Target: a bacterial aspartate/glutamate racemase family protein.

Target sequence: MLISGLNKKARSITKVGLLGTKFTMEQDFYKKRLLVEHNIETIIPEPDDIDTIHKIIFKELVFGTIKEESKKAYLRIIDKLMIRGAQGVILGCTEIPLLINEENCMVPVFDTTYLHEEQAVKLALK

Starting nanobody, numbered sequentially along the chain: QVQLVESGGGLVQAGGSLKVSCAASGRTSSDFDMAWFRQAPGKEREFVSGIYVDGYELYADSVKGRFTISRDNTKNTVSLQMDSLKPEDTAVYYCAAIDPKIFGIPIAEFYQYWGQGTQVTVSS

Modelled complex:
Amino acid sequence: MLISGLNKKARSITKVGLLGTKFTMEQDFYKKRLLVEHNIETIIPEPDDIDTIHKIIFKELVFGTIKEESKKAYLRIIDKLMIRGAQGVILGCTEIPLLINEENCMVPVFDTTYLHEEQAVKLALK
Amino acid sequence: QVQLVESGGGLVQAGGSLKVSCAASGRTSSDFDMAWFRQAPGKEREFVSGIYVDGYELYADSVKGRFTISRDNTKNTVSLQMDSLKPEDTAVYYCAAIDPKIFGIPIAEFYQYWGQGTQVTVSS
Repeated sequence: MLISGLNKKARSITKVGLLGTKFTMEQDFYKKRLLVEHNIETIIPEPDDIDTIHKIIFKELVFGTIKEESKKAYLRIIDKLMIRGAQGVILGCTEIPLLINEENCMVPVFDTTYLHEEQAVKLALK
Repeated sequence: QVQLVESGGGLVQAGGSLKVSCAASGRTSSDFDMAWFRQAPGKEREFVSGIYVDGYELYADSVKGRFTISRDNTKNTVSLQMDSLKPEDTAVYYCAAIDPKIFGIPIAEFYQYWGQGTQVTVSS
């Protein structure tokens, strides 16, 4: 559903940002899958911003703590990704939707469910 | 509900400097996230620089290190100091304002308040 949702929501999405834990953002397998199979480039935040995203997940979001300062930090990192050409963002961690959602983020937002559903849709189609 | 007027555009030689300013009226500019966009003939309007209500600054990669955005609450203005100008900086520069609750400062489609623009021409 991530690939289907991306194609259906926008005319032609060719670049997305990825937010998640530091491990998720630095792993190549999502990036390689999207690029090779669907011609979608994945970019991640700059190193200091990666650290910020990671820390907020583990020091706040996993405990259910929602801070406006942390929401602002995430949205500003998304702005930086848009400057680099991202047309939407993938939320690669189930805790991030607690902070960033369609109500406070105007750009397309896709969660980790889309990554797993892409695998299932691929198997179902062939 | 806020009116924006740019000034300070003109002709300048490559390598030179220029400052454009955006005067806000009707409401204070400090109520908004503010941005500069530019549009060259035949091209889409592009983000240049922005400043959040708390003073955090953003820059497009093509201008980073050369341009500086600033806000003067006393004069109710936002300015863009442009140094080391290049011919490819030639464009109409637009000031824009967005409600700080609407994130997406680099995205022109989100802005409701725009100035009329000021021409910057950089000769080779």

All structures and outcomes below are model predictions, and none was measured in an experiment.

## Round 1: L58R + F103W

The computed call on L58R + F103W was far worse than the starting design. In the binder, Leu58 of CDR2 had rested against target Ile83, and Phe103 of CDR3 against target Lys72 and Leu75. The variant could not be placed reliably, so no new contacts explained the loss. The starting design remained the current lead.

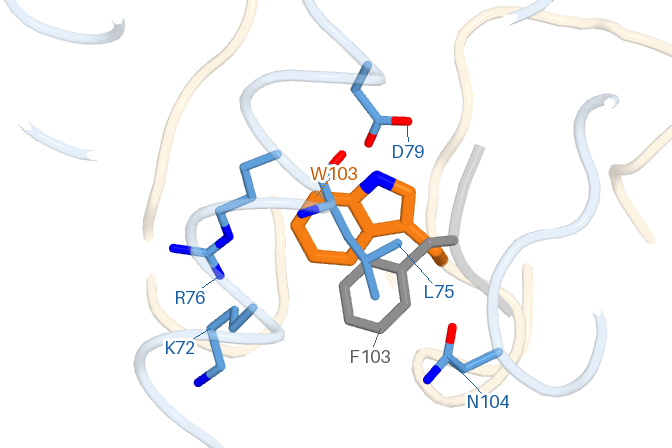
F103W laid onto the earlier pose near target Lys72, Leu75, Arg76 and Asp79, with the old side chain gray, the new one orange and target residues blue. Here and below, any dashes link polar atoms that lie close in one sampled model; the discussion ignores those that don't recur across predictions.

## Round 2: F103Y + I105L

The F103Y + I105L variant was predicted to bind more tightly than the current lead, and replaced it. Binder Tyr103 kept the aromatic packing against target Lys72 and Leu75 while adding a hydroxyl. Binder Leu105 only grazed target Asp79, which lost its hydrogen bonds to the binder backbone at 104 and 105. These contacts did not explain the gain.

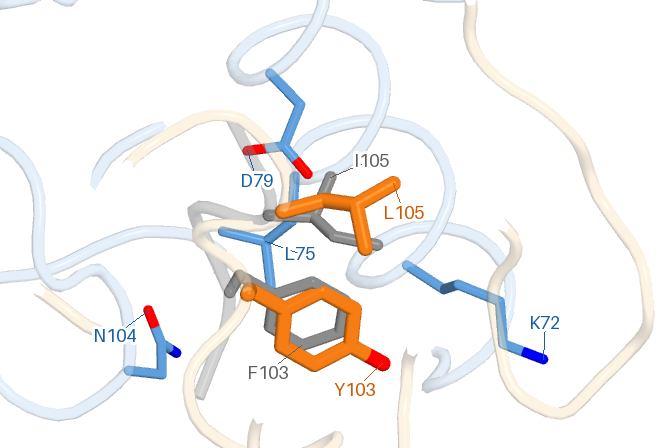
F103Y + I105L beside target Lys72, Leu75 and Asp79.

## Round 3: Y59W + I107N

Y59W + I107N pushed predicted binding upward, and both swaps were kept. Before and after, binder position 59 only brushed target Ile83, and binder position 107 only brushed target Met82 and Val107. A polar asparagine may have suited the interface edge better than isoleucine, but the contacts offered no clear cause.

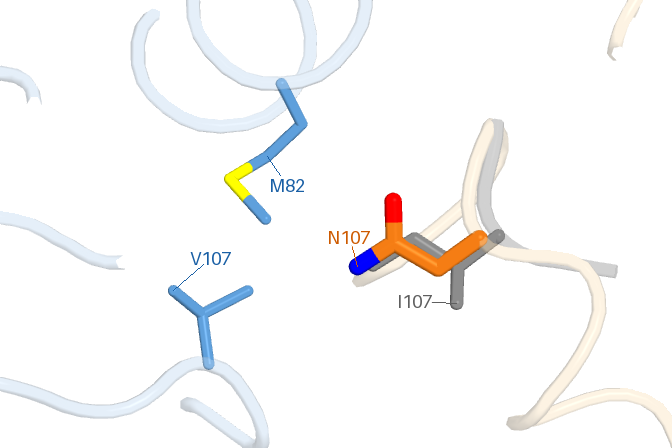
I107N beside target Met82 and Val107.

## Round 4: L105I + F110V

The modelled effect of L105I + F110V on binding was a large reduction, and the pair was dropped. In the current lead, the binder's Leu105 backbone now hydrogen-bonded to target Asp79, which isoleucine hardly reached. Binder Phe110 had covered target Met106 and Val107, whereas the smaller valine retained only Met106. Either loss could have mattered.

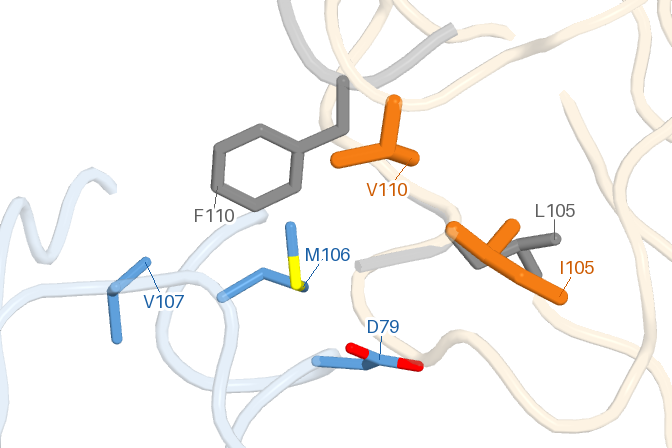
L105I + F110V beside target Asp79, Met106 and Val107.

## Round 5: Y56R + G104Y

Computed against the current lead, Y56R + G104Y came out strongly negative for binding and was discarded. Binder Tyr56 had lain against target Arg76 and Lys80, hydrogen-bonding to the latter, while binder Gly104 skimmed target Asp79. No dependable pose emerged, so charge repulsion at 56 and crowding at 104 were only possible explanations.

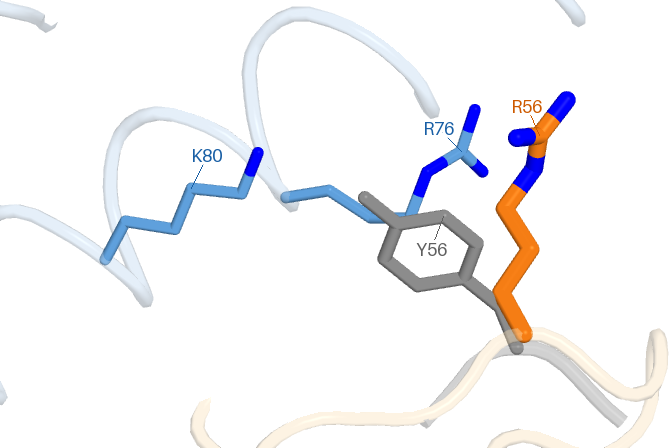
Y56R beside target Arg76 and Lys80.

## Round 6: Y103L + P106S

Swapping in Y103L + P106S was expected to leave a much weaker binder, so the current lead stood. Binder Leu103 kept the contact with target Leu75 and added Ile78, Asp79 and Cys105. Binder Ser106 still met target Ile83, but traded proline's packing against target Asp79 for a hydrogen bond. The new contacts did not explain the drop; losing the aromatic ring or proline's rigidity might have.

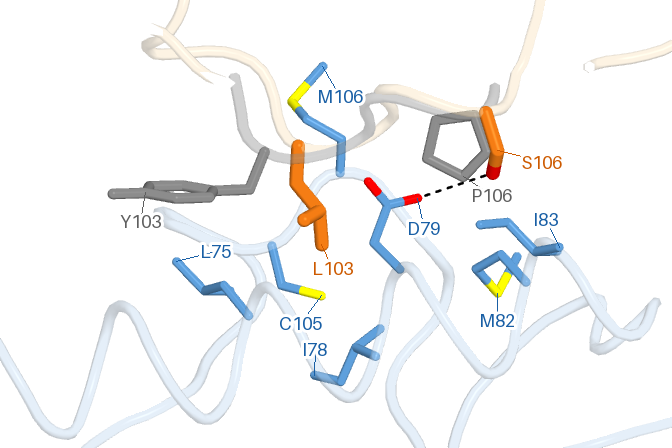
Y103L + P106S beside target Leu75, Ile78, Asp79, Ile83 and Cys105.

## Round 7: G104A + F110I

For G104A + F110I, the predicted call was worse, and neither swap was kept. The methyl of binder Ala104 gained a contact with target Met106. Binder Ile110 also touched that methionine but lost phenylalanine's packing against target Val107. As in round 4, this suggested that a smaller, branched side chain covered the hydrophobic patch less well.

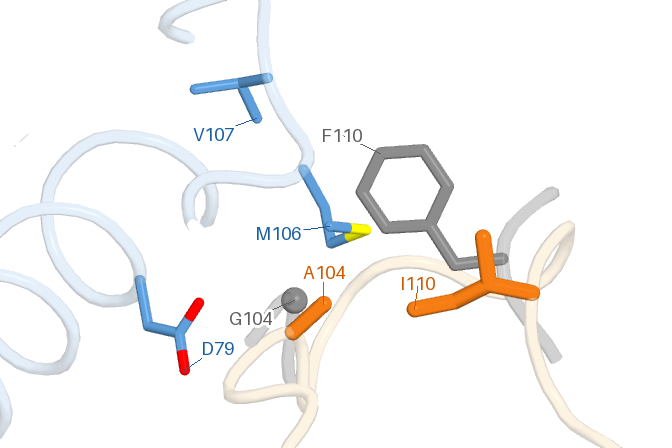
G104A + F110I beside target Asp79, Met106 and Val107.

## Round 8: D54E + G104S

The complex with the D54E + G104S variant was modelled as tighter, making this the current lead. Where glycine had made little contact, binder Ser104 hydrogen-bonded to target Asp79 and sat against Met106, a plausible fit for a small hydroxyl side chain. Binder Glu54 kept the salt bridge to target Lys72 but lost the one to Arg76.

Elsewhere, binder Tyr103 gained a hydrogen bond to target Arg76, binder Leu58 reached target Asp79, and binder Pro106 reached target Met82. Binder Tyr56 let go of target Lys80. The gain could not be assigned to either swap alone.

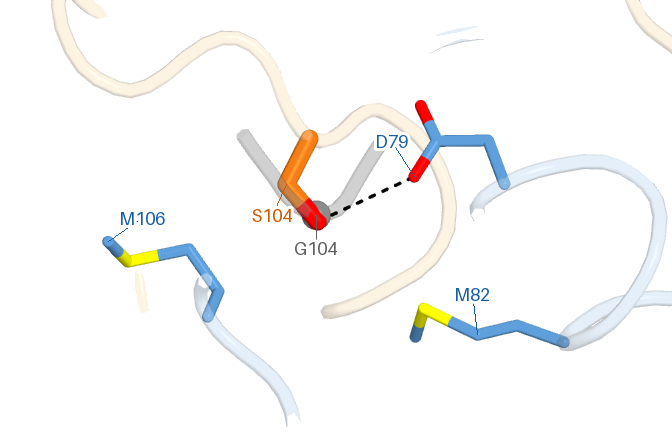
G104S beside target Asp79, Met82 and Met106.

## Round 9: S104G + L105I

S104G + L105I pushed computed binding sharply downward and was set aside. Binder Gly104 bonded to target Asp79 through its backbone but lacked serine's contact with target Met106. Binder Ile105 again lost the backbone bond to that aspartate. Binder Leu58 also left target Asp79, and binder Tyr103 left target Arg76, suggesting a wider shift.

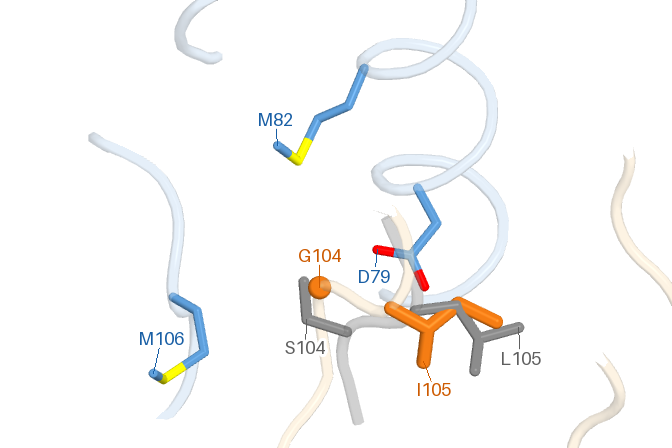
S104G + L105I beside target Asp79, Met82 and Met106.

## Round 10: D33N + Q112D

Judged against the current lead, the predicted effect of D33N + Q112D was about neutral, and the swaps were not adopted. Binder positions 33 in CDR1 and 112 in CDR3 made no lasting target contact before or after, which probably explained why their charges mattered little.

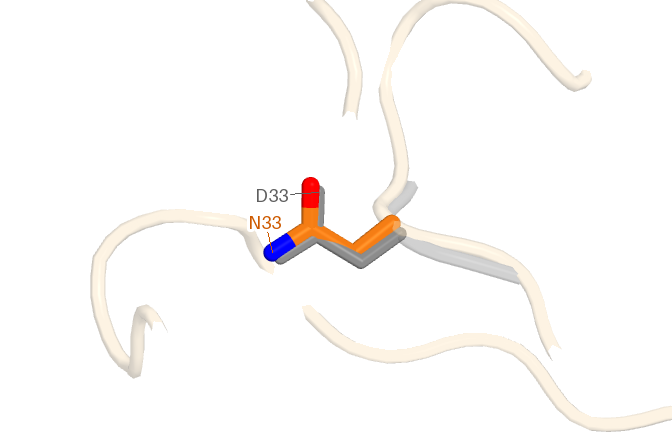
D33N, with no target residue near enough to draw.

## Round 11: E54W + Y103N

The computed outcome of E54W + Y103N was heavily negative for binding, leaving the current lead in place. Binder Trp54 lay against target Lys72 but, being uncharged, could not replace the salt bridge. The shorter binder Asn103 kept only target Leu75, giving up Lys72 and Arg76. Binder Ser104 also lost its hold on target Asp79 and Met106.

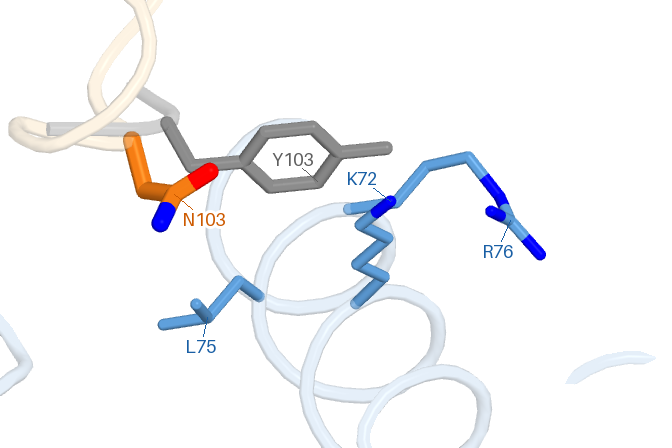
Y103N beside target Lys72, Leu75 and Arg76.

## Round 12: S104A + L105I

Swapping in S104A + L105I gave a far weaker predicted binder, which was dropped. Binder Ala104 still touched target Met106 but had no hydroxyl for Asp79. That target aspartate also lost its backbone bond from binder position 105 and its contact with binder Leu58. Isoleucine branches close to the backbone and may have distorted this loop, although it had made that backbone bond in the starting design.

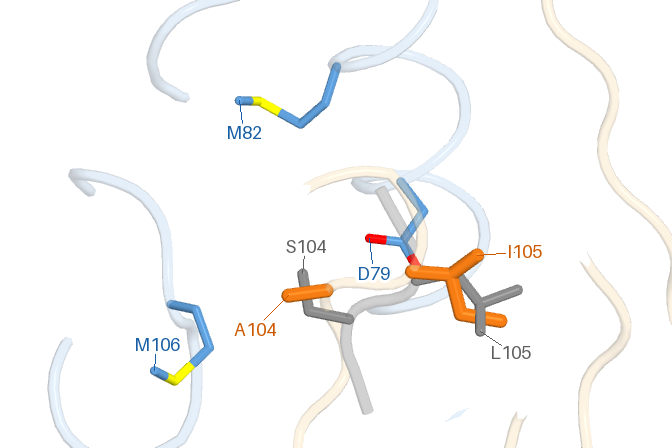
S104A + L105I beside target Asp79, Met82 and Met106.

## Round 13: E54Y + L58N

E54Y + L58N drew a computed call of far worse and was not kept. The swaps removed the binder charge that had paired with target Lys72 and the leucine that had lain across target Asp79, Lys80 and Ile83. With no trustworthy pose for the variant, blaming either loss remained an inference.

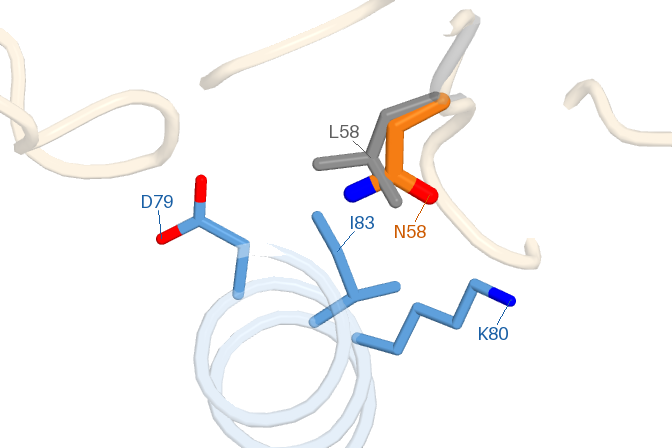
L58N laid onto the earlier pose near target Asp79, Lys80 and Ile83.

## Round 14: Y52H + Y56D

The Y52H + Y56D variant was predicted to bind less tightly than the current lead, which stayed. Binder His52 still leaned on target Arg76 but lost tyrosine's hydrogen bond to Asp79, probably for lack of reach. Binder Asp56 kept its contact with target Arg76 and added a salt bridge to it, apparently too little to compensate.

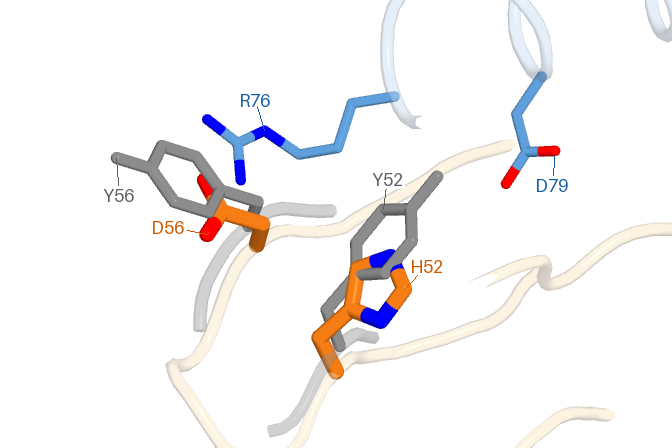
Y52H + Y56D beside target Arg76 and Asp79.

## Round 15: Y103W + P106R

Y103W + P106R drove modelled binding steeply downward and was discarded. Binder Tyr103 had engaged target Lys72, Leu75 and Arg76, while binder Pro106 nestled against target Asp79, Met82 and Ile83. The variant's placement was too uncertain to read contacts from, though a long, charged arginine seemed a poor match for proline's largely hydrophobic site.

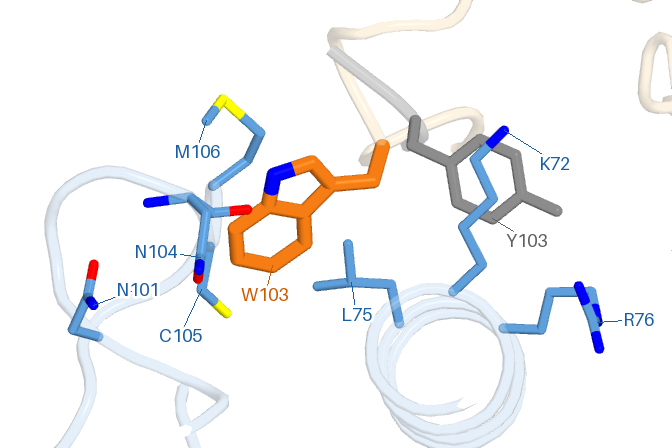
Y103W laid onto the earlier pose near target Lys72, Leu75 and Arg76.

## Round 16: Y103S + S104L

The expected effect of Y103S + S104L was a large reduction in binding, so neither swap was carried forward. Binder Ser103 made only glancing contacts where the ring had packed. Binder Leu104 reached target Met106 and Val107 but gave up the hydrogen bond to Asp79. Binder Glu54 gained a salt bridge to target Arg76, while binder Pro106 slipped off target Met82.

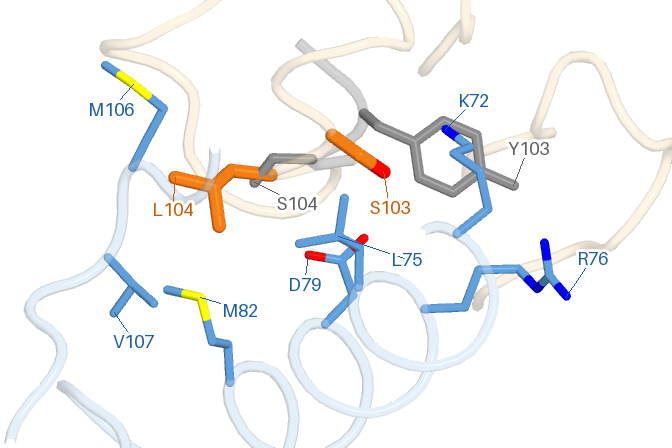
Y103S + S104L beside target Lys72, Leu75, Arg76, Asp79, Met106 and Val107.

## Round 17: Y56E + Y103W

Computed against the current lead, Y56E + Y103W was strongly negative for binding and was dropped. Binder Glu56 added a salt bridge to target Arg76. Binder Trp103 kept tyrosine's packing but exchanged the hydrogen bond to target Arg76 for bonds to Asp79 and the Leu75 backbone. Binder Ser104 lost its bond to target Asp79, perhaps displaced by the larger ring, but the contacts did not clearly explain so large a fall.

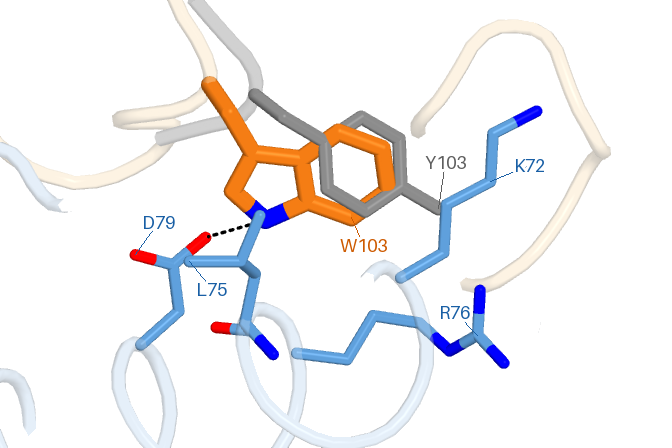
Y103W beside target Lys72, Leu75, Arg76 and Asp79.

## Round 18: Y56R + L58T

Swapping in Y56R + L58T was predicted to leave a weaker binder, and the current lead held. Binder Arg56 still lay against target Arg76, now bringing like charges together. Binder Thr58 scarcely reached target Lys80 and Ile83, where leucine had fitted closely. The salt bridge from binder Glu54 moved from target Lys72 to Arg76. Repulsion and lost packing were both plausible causes.

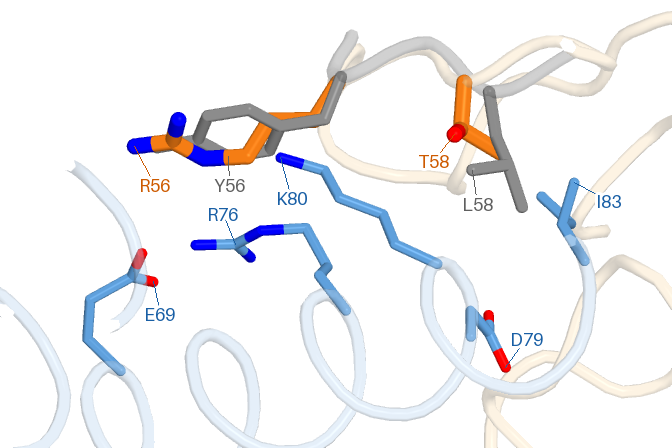
Y56R + L58T beside target Arg76, Asp79, Lys80 and Ile83.

## The overall best design

The best design came from round 8 and carried D54E + Y59W + F103Y + G104S + I105L + I107N. It was predicted to bind far better than the start, with a confidently modelled interface.

Final sequence: QVQLVESGGGLVQAGGSLKVSCAASGRTSSDFDMAWFRQAPGKEREFVSGIYVEGYELWADSVKGRFTISRDNTKNTVSLQMDSLKPEDTAVYYCAAIDPKIYSLPNAEFYQYWGQGTQVTVSS

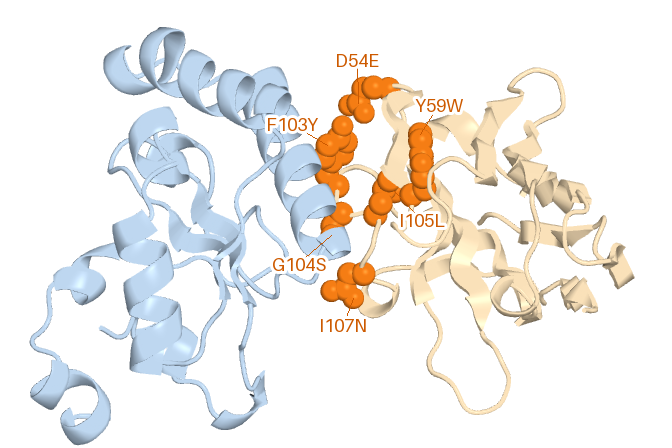
The whole final complex, with the target pale blue, the binder pale orange and side chains that differ from the start as orange spheres.

## What the predictions favored

Swaps always came in pairs, so these preferences were inferences. The predictions favored surrounding target Asp79 with hydrogen bond donors: binder Tyr52, a small hydroxyl side chain at 104 and the backbone of Leu105. Near target Lys72, Leu75 and Arg76, they favored an acid at binder position 54 and tyrosines at 56 and 103.

Hydrophobic packing completed the interface. Binder Phe47, Leu58 and Pro106 met target Ile83, while binder Ile102 and Phe110 met target Met106.

On the binder, the predictions argued against replacing Tyr103 with tryptophan or a nonaromatic residue, returning to isoleucine at 105, shrinking Phe110, or giving up Ser104 or Pro106. They also disfavored an aromatic at 54, a polar residue at 58 and either charge at 56, even when it added a salt bridge.